# A minibinder against a Burkholderiaceae H-NS-like protein

A tryptophan on the target's first helix dominates this site, offering its broad ring to both helix and strands of a 93-residue minibinder. The target is a DNA-binding protein H-NS-like C-terminal domain-containing protein from Burkholderiaceae.

Target sequence: MSLESERAAAIVWIRVQMARHGLTLADLQAAGCFAVVVPPPAPAPAPTRTYRDAEGRKWDGQGEMPAWLQWAVNAGQSAEHFRVG

Starting binder: SSRIRFRIRRSGDRITITVRRGGRVRSVTMPVNPPAGILLNMIENAKSPDELRFYAQAYVGVLLVIRKARKKGDSFAEFMEEAGEVDAEIPDD

This is the structural model for those sequences.
């Protein structure tokens, strides 16, 4: 499956979810929640949050949550319990 | 239970969007304004199917919260400042 085909499938999925839940772009645009940014400004480097367990394993809060933290969150703990930054 | 779960937490001028699906938990952090447009740009520029699916899920989660904010007459930023953290979910079917 090409990346373009996967992108099209994601857009279709979004449109299905919007229809299912009664979300219209007009209503959301009226709420003032979109920016017209073309091209988007390069974001300043975002300060990332650092999560650390007692064994020193780290996560920067971006992308896939590591298994050691995922286990705690699945057990009902807040990820903020592990935050150090 | 087949649900996609969303948590959006605001800290300062940034939000963290967390998506839980099928035991996987993924997060992305971005400015509180404008979250929908930033996610659409991330979808356009994603480099893997896995990123695409995550960003699409995060986008729907943000839209659900924007709708909640609109129902209160708030901007998204105002709503998230007052709430701090908001949960939402949809069926995963």
């Amino acid at each position: 499956m090409s990346l373009e085909s996967e992108r099209a499938a994601a857009i279709v999925w979004i449109r299905v979810q919007m229809a299912r839940h009664g979300l219209t772009l007009a209503d959301l645009q009226a709420a003032g929640c979109f920016a017209v940014v073309v091209p988007p400004p390069a974001p300043a480097p975002a300060p990332t949050r650092t999560y650390r367990d007692a064994e020193g394993r780290k996560w920067d809060g971006q992308g896939e949550m590591p298994a050691w933290l995922q286990w705690a969150v699945n057990a009902g703990q807040s990820a903020e319990h592990f935050r150090v930054g | 239970s087949s649900r996609i779960r969303f948590r959006i937490r605001r800290s300062g001028d940034r939000i963290t969007i967390t998506v839980r699906r099928g035991g996987r938990v993924r997060s992305v952090t971005m400015p509180v304004n404008p979250p929908a447009g930033i996610l659409l740009n991330m979808i356009e520029n994603a480099k893997s199917p896995d990123e695409l699916r995550f960003y699409a899920q995060a986008y729907v989660g943000v839209l659900l919260v924007i709708r909640k904010a609109r129902k209160k007459g708030d901007s998204f930023a105002e709503f998230m400042e007052e709430a701090g953290e908001v949960d939402a979910e949809i069926p995963d079917d």

Every structure and binding effect here is computed, not measured. The binder's helix 2 runs past target Trp13, reaching from Leu3 to Cys33, while its strand 3 pairs with the backbone of target Gly63 and Met65. Each step is compared with the working design, the best so far.

## Step 1: T29N

Thr29, on binder strand 3, hydrogen-bonds to target Gln62. With asparagine, predicted binding is essentially unchanged. Asn29 only grazes target Arg49 and Gln62, suggesting that the lost bonds contribute little.

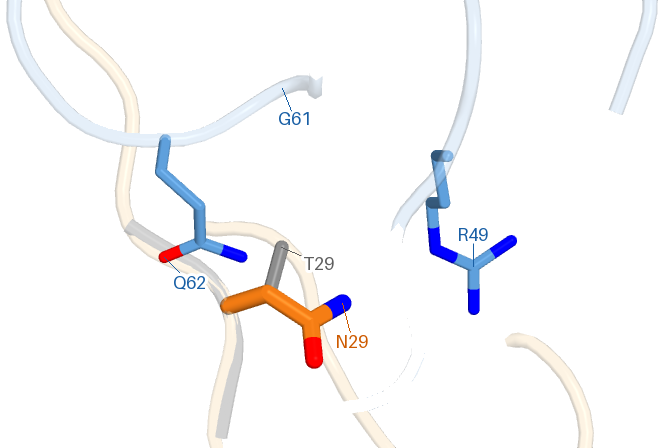
T29N near target Arg49, Gly61 and Gln62, with the old side chain gray, the new one orange and target residues blue. Only one of the repeated predictions is pictured each time, with dashes for its possible hydrogen bonds; a bond that most other predictions lack is treated as absent in the text.

## Step 2: I66L

Ile66, on binder helix 2, rests against target Leu28 and Cys33. The substitution is predicted to be neutral. Leucine keeps both partners and adds target Ala31, apparently an equivalent hydrophobic fit. Binder Arg70 loses its salt bridge to target Asp27 without evident cost.

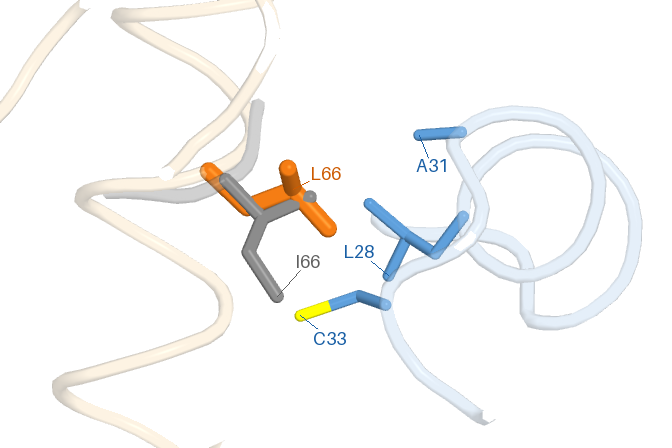
I66L beside target Leu28, Ala31 and Cys33.

## Step 3: V32I

Val32 sits in a binder loop without lasting target contact. Computed binding stays level. Isoleucine also finds no partner, so its extra carbon probably adds nothing to the interface.

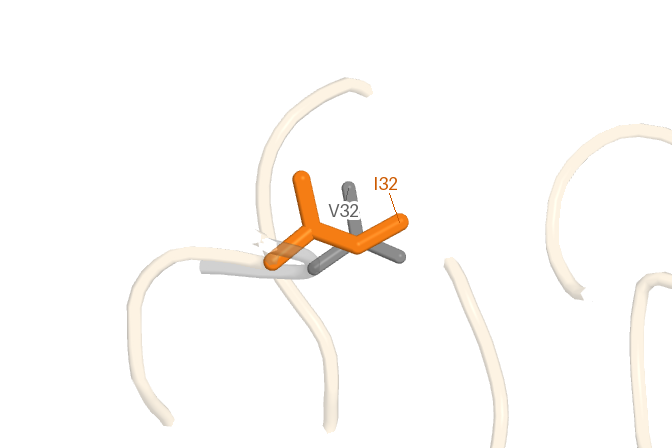
V32I, with no target residue close enough to draw.

## Step 4: R20H/R24Y

On binder strands 2 and 3, Arg20 hydrogen-bonds to target Asn74 and Arg24 forms a salt bridge with target Glu64. Predicted binding is about the same. Both links disappear and the pose shifts, so these polar contacts seem dispensable.

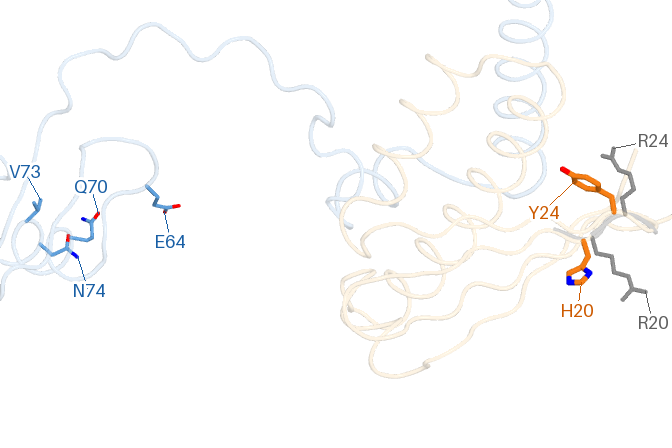
R20H/R24Y with target Glu64, Gln70, Val73 and Asn74.

## Step 5: A56I/L63W/P91L

On binder helix 2, Ala56 meets target Trp13 and Ile14, and Leu63 meets target Met18, Leu23 and Leu28. Pro91, on strand 4, skims target Arg20 and His21. The variant is a far poorer predicted binder, with no reliable placement on the target. Crowding at 56 or 63 is plausible, but no substitution is isolated.

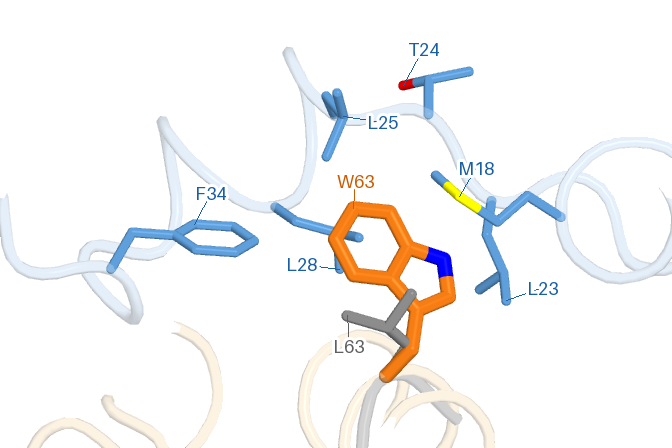
L63W laid onto the earlier design's pose, among target Met18, Leu23, Leu28 and Phe34.

## Step 6: I43L/L52F

Binder Ile43, on helix 1, hydrogen-bonds through its backbone to target Arg7; Leu52, on helix 2, contacts target Glu6 and Arg7. The pair is predicted to be neutral. In a shifted pose, Leu43 loses that bond while Phe52 adds target Leu3, so gains and losses may cancel.

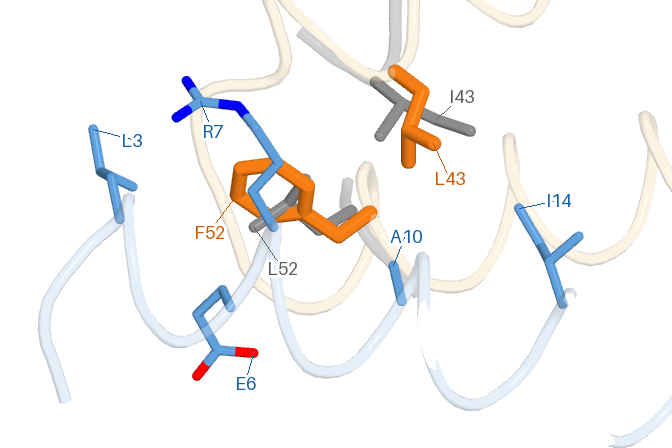
I43L/L52F with target Leu3, Glu6, Arg7, Ala10 and Ile14.

## Step 7: R20Q/R67S

Binder Arg20 bonds to target Asn74, while Arg67, on helix 2, bonds to the backbone of target His21 and leans on target Leu23. Computed binding hardly moves. The shorter replacements only brush Asn74 and Leu23, implying that neither arginine is essential.

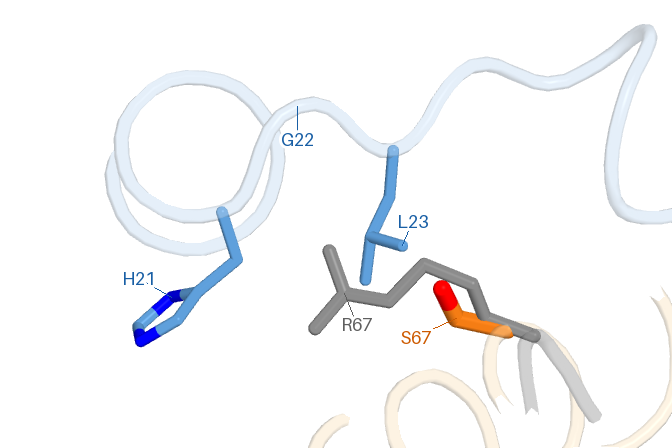
R67S near target His21, Gly22 and Leu23.

## Step 8: P34Y

Pro34, in the binder loop before helix 1, lies against target Phe34 and Ala35. Predicted binding is improved, and this variant replaces the start as the working design. Tyr34 contacts target Ala35, and binder Tyr59 gains target Phe34. Removing proline's backbone constraint may help the loop settle, though the contacts give no clear explanation.

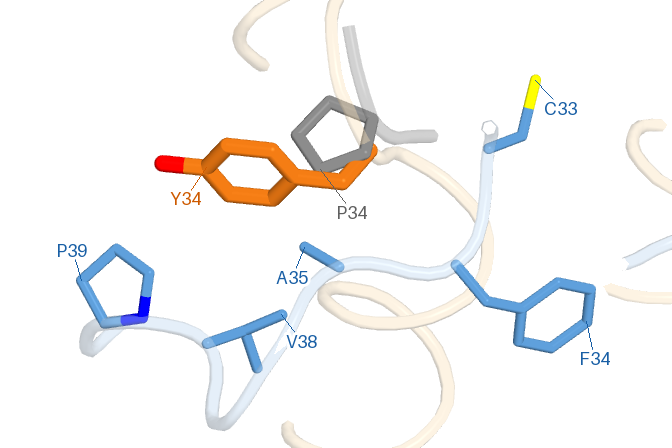
P34Y with target Cys33, Phe34, Ala35, Val38 and Pro39.

## Step 9: G37E

Gly37, early in binder helix 1, makes only glancing contact with target Cys33. Glutamate leaves predicted binding unchanged and is not kept here. It reaches target Phe34 as binder Tyr59 lets go of that ring, perhaps an even trade.

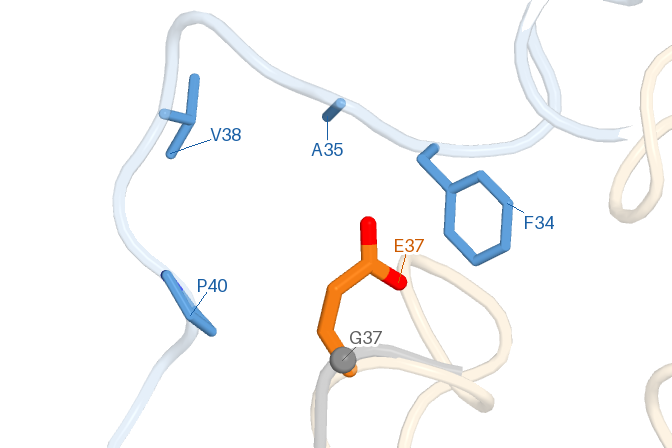
G37E beside target Phe34, Ala35, Val38 and Pro40.

## Step 10: Y59K

Tyr59, on binder helix 2, touches target Ile14 and Phe34. Computed binding goes down. Lys59 scarcely reaches Ile14, and a flexible, charged chain is probably a poor replacement for an aromatic ring among hydrophobic neighbours.

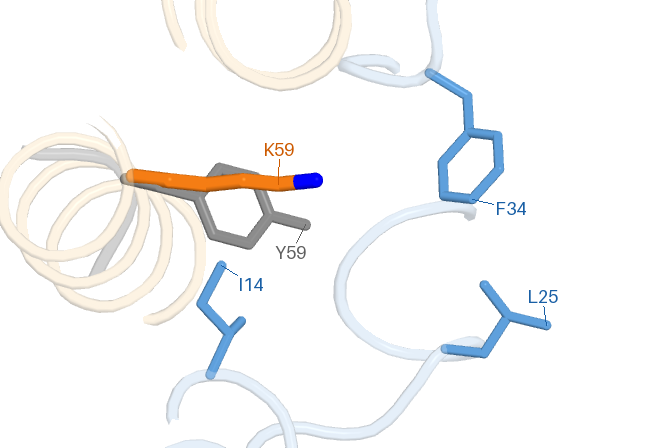
Y59K with target Ile14, Leu25 and Phe34.

## Step 11: G23L/A56Y/I90L

The backbone of binder Gly23, in a loop, bonds to target Asn74. Binder Ala56 faces target Trp13 and Ile14, and Ile90, on strand 4, contacts target Trp13, Gln17 and His21. The combination is predicted to be strongly deleterious, and no dependable complex emerges. As in step 5, position 56 grows, suggesting limited room beside Trp13, although losing the loop glycine or reshaping position 90 could also matter.

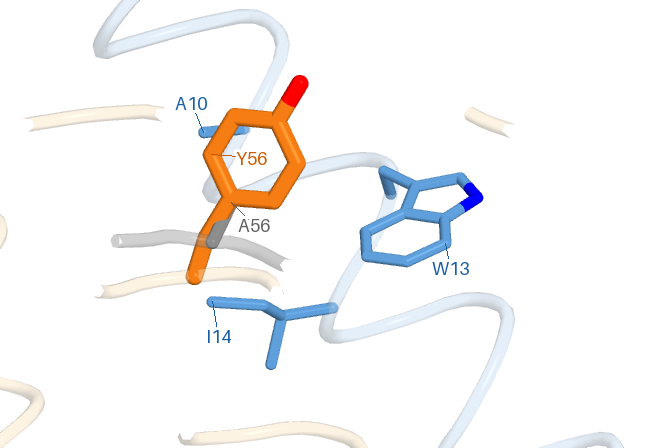
A56Y with target Ala10, Trp13 and Ile14.

## Step 12: A36L/L52I

Ala36, on binder helix 1, touches target Phe34, while binder Leu52 meets target Leu3, Glu6 and Arg7. The result is a better predicted binder, and both substitutions join the working design. Leu36 spans target Leu28, Cys33 and Phe34 and makes a backbone hydrogen bond with Cys33. Ile52 keeps the same partners, so fuller packing at 36 is the likelier cause, though neither is tested alone.

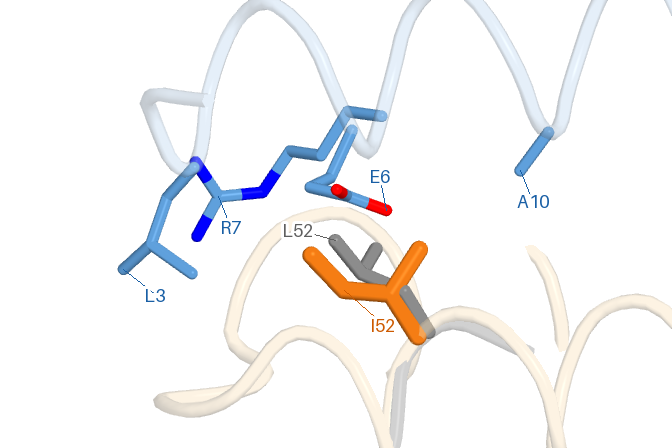
L52I beside target Leu3, Glu6, Arg7 and Ala10.

## Step 13: T29N

Binder Thr29 still hydrogen-bonds to target Gln62 in the working design. Asparagine is again predicted to be neutral. It gives up Gln62 and merely skirts target Arg49, supporting the inference from step 1.

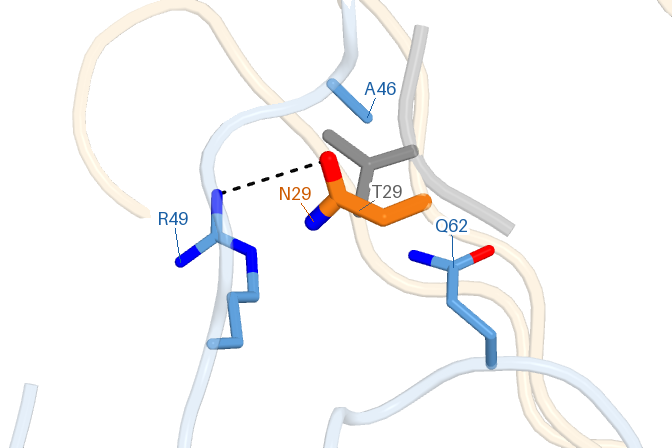
T29N near target Ala46, Arg49 and Gln62.

## Step 14: I38V/R70H

Ile38, on binder helix 1, grazes target Pro40, Pro41 and Pro43; Arg70, on helix 2, forms a salt bridge with target Asp27. Predicted binding is reduced. Val38 settles against Pro41, but the shorter, mostly uncharged His70 loses the bridge. Step 2 tolerates that loss, so weaker packing on Asp27, or the vanished bond between binder Leu36 and target Cys33, may contribute.

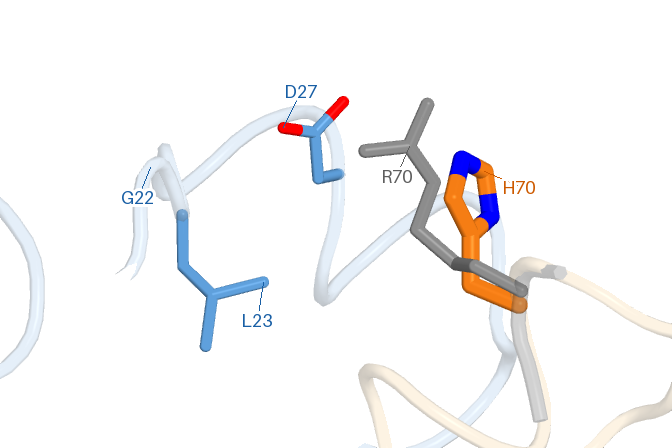
R70H with target Gly22, Leu23 and Asp27.

## Step 15: L36Y/S75R

Binder Leu36 covers target Leu28, Cys33 and Phe34, and Ser75, in a binder loop, lightly touches target Ala31. Computed binding falls. Arg75 gains firmer contact with Ala31, while Tyr36 loses both packing and backbone bonding with Cys33. The ring may be too bulky, although the arginine could share responsibility.

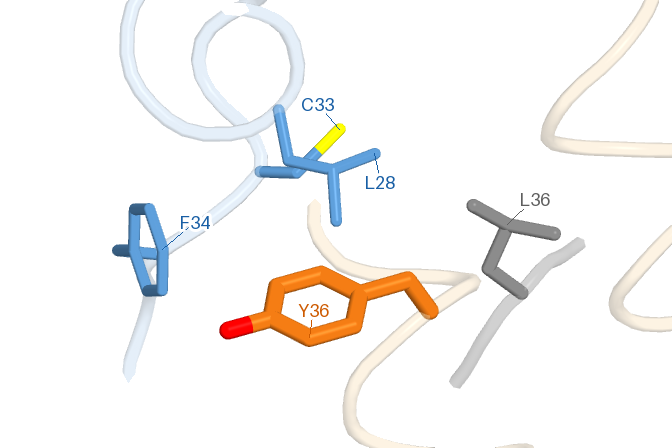
L36Y beside target Leu28, Cys33 and Phe34.

## Step 16: M42V

Met42, on binder helix 1, rests on target Pro43. Predicted binding holds steady, and the working design keeps methionine. The shorter valine has no persistent contact, suggesting that this proline offers little.

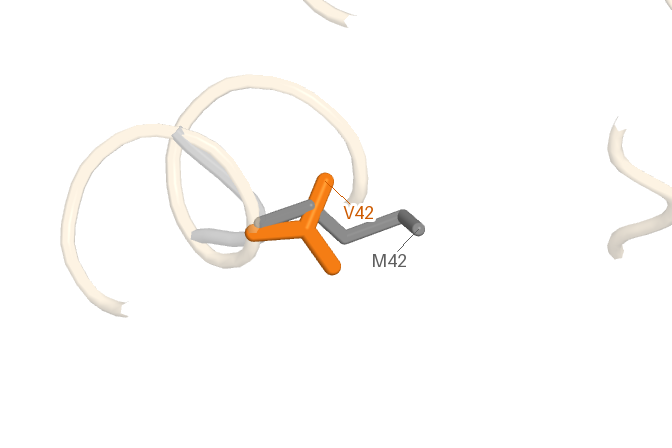
M42V, with the old binder laid onto the new pose and no target residue close enough to draw.

## Step 17: G37E/I66V/R70K

Binder Gly37 skims target Cys33, Phe34 and Pro40; binder Ile66 contacts target Leu28, Ala31 and Cys33; binder Arg70 pairs with target Asp27. Computed binding goes up, and all three substitutions are kept.

Glu37 lies against Phe34 and hydrogen-bonds to the backbone of target Cys33 and Ala35. Val66 releases Cys33, Lys70 preserves the salt bridge, and binder Tyr34 gains a backbone bond with target Gly32. Since G37E alone is neutral in step 9, any benefit from it probably depends on the other substitutions now present.

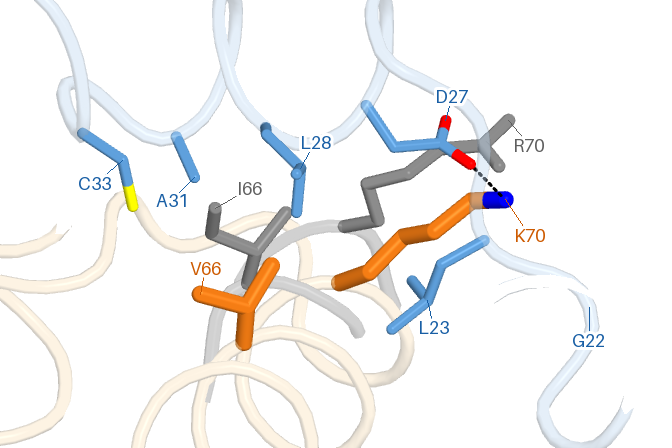
I66V/R70K with target Leu23, Asp27, Leu28, Ala31 and Cys33.

## The final design

The best design overall carries P34Y/A36L/G37E/L52I/I66V/R70K, from steps 8, 12 and 17, and is a far better predicted binder than the start.

Final binder: SSRIRFRIRRSGDRITITVRRGGRVRSVTMPVNYPLEILLNMIENAKSPDEIRFYAQAYVGVLLVVRKAKKKGDSFAEFMEEAGEVDAEIPDD

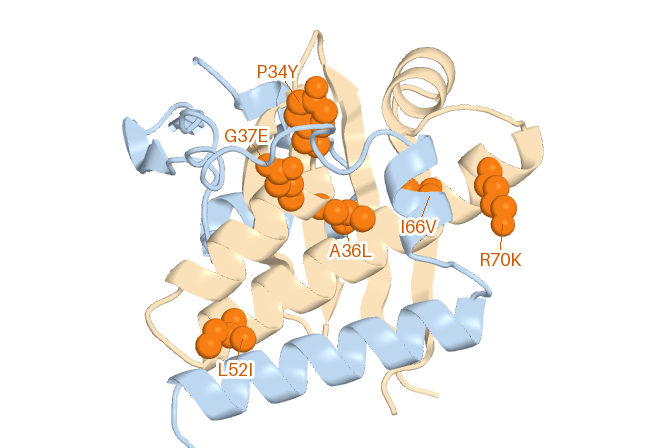
The final complex, with the target pale blue, the binder pale orange and side chains that differ from the start as orange spheres.

## What this target wants

The predictions favor a largely hydrophobic face on binder helix 2: small Ala56 against target Trp13 and Ile14, aromatic Tyr59 on target Ile14, and aliphatic residues at 63 and 66 over target Met18, Leu23, Leu28 and Ala31. A long, positive side chain at binder position 70 suits target Asp27.

Every predicted gain includes a substitution near the start of binder helix 1. There, Tyr34, Leu36 and Glu37 combine packing around target Phe34 with backbone bonds to target Gly32 and Cys33. Binder positions 20, 24, 29, 32, 42, 43 and 67 tolerate the replacements tried, and 52 accepts several hydrophobic shapes.

The predictions argue against lysine at binder position 59. Less certainly, because these come with other substitutions, they disfavor larger residues at 56, tryptophan at 63, tyrosine at 36 and histidine at 70.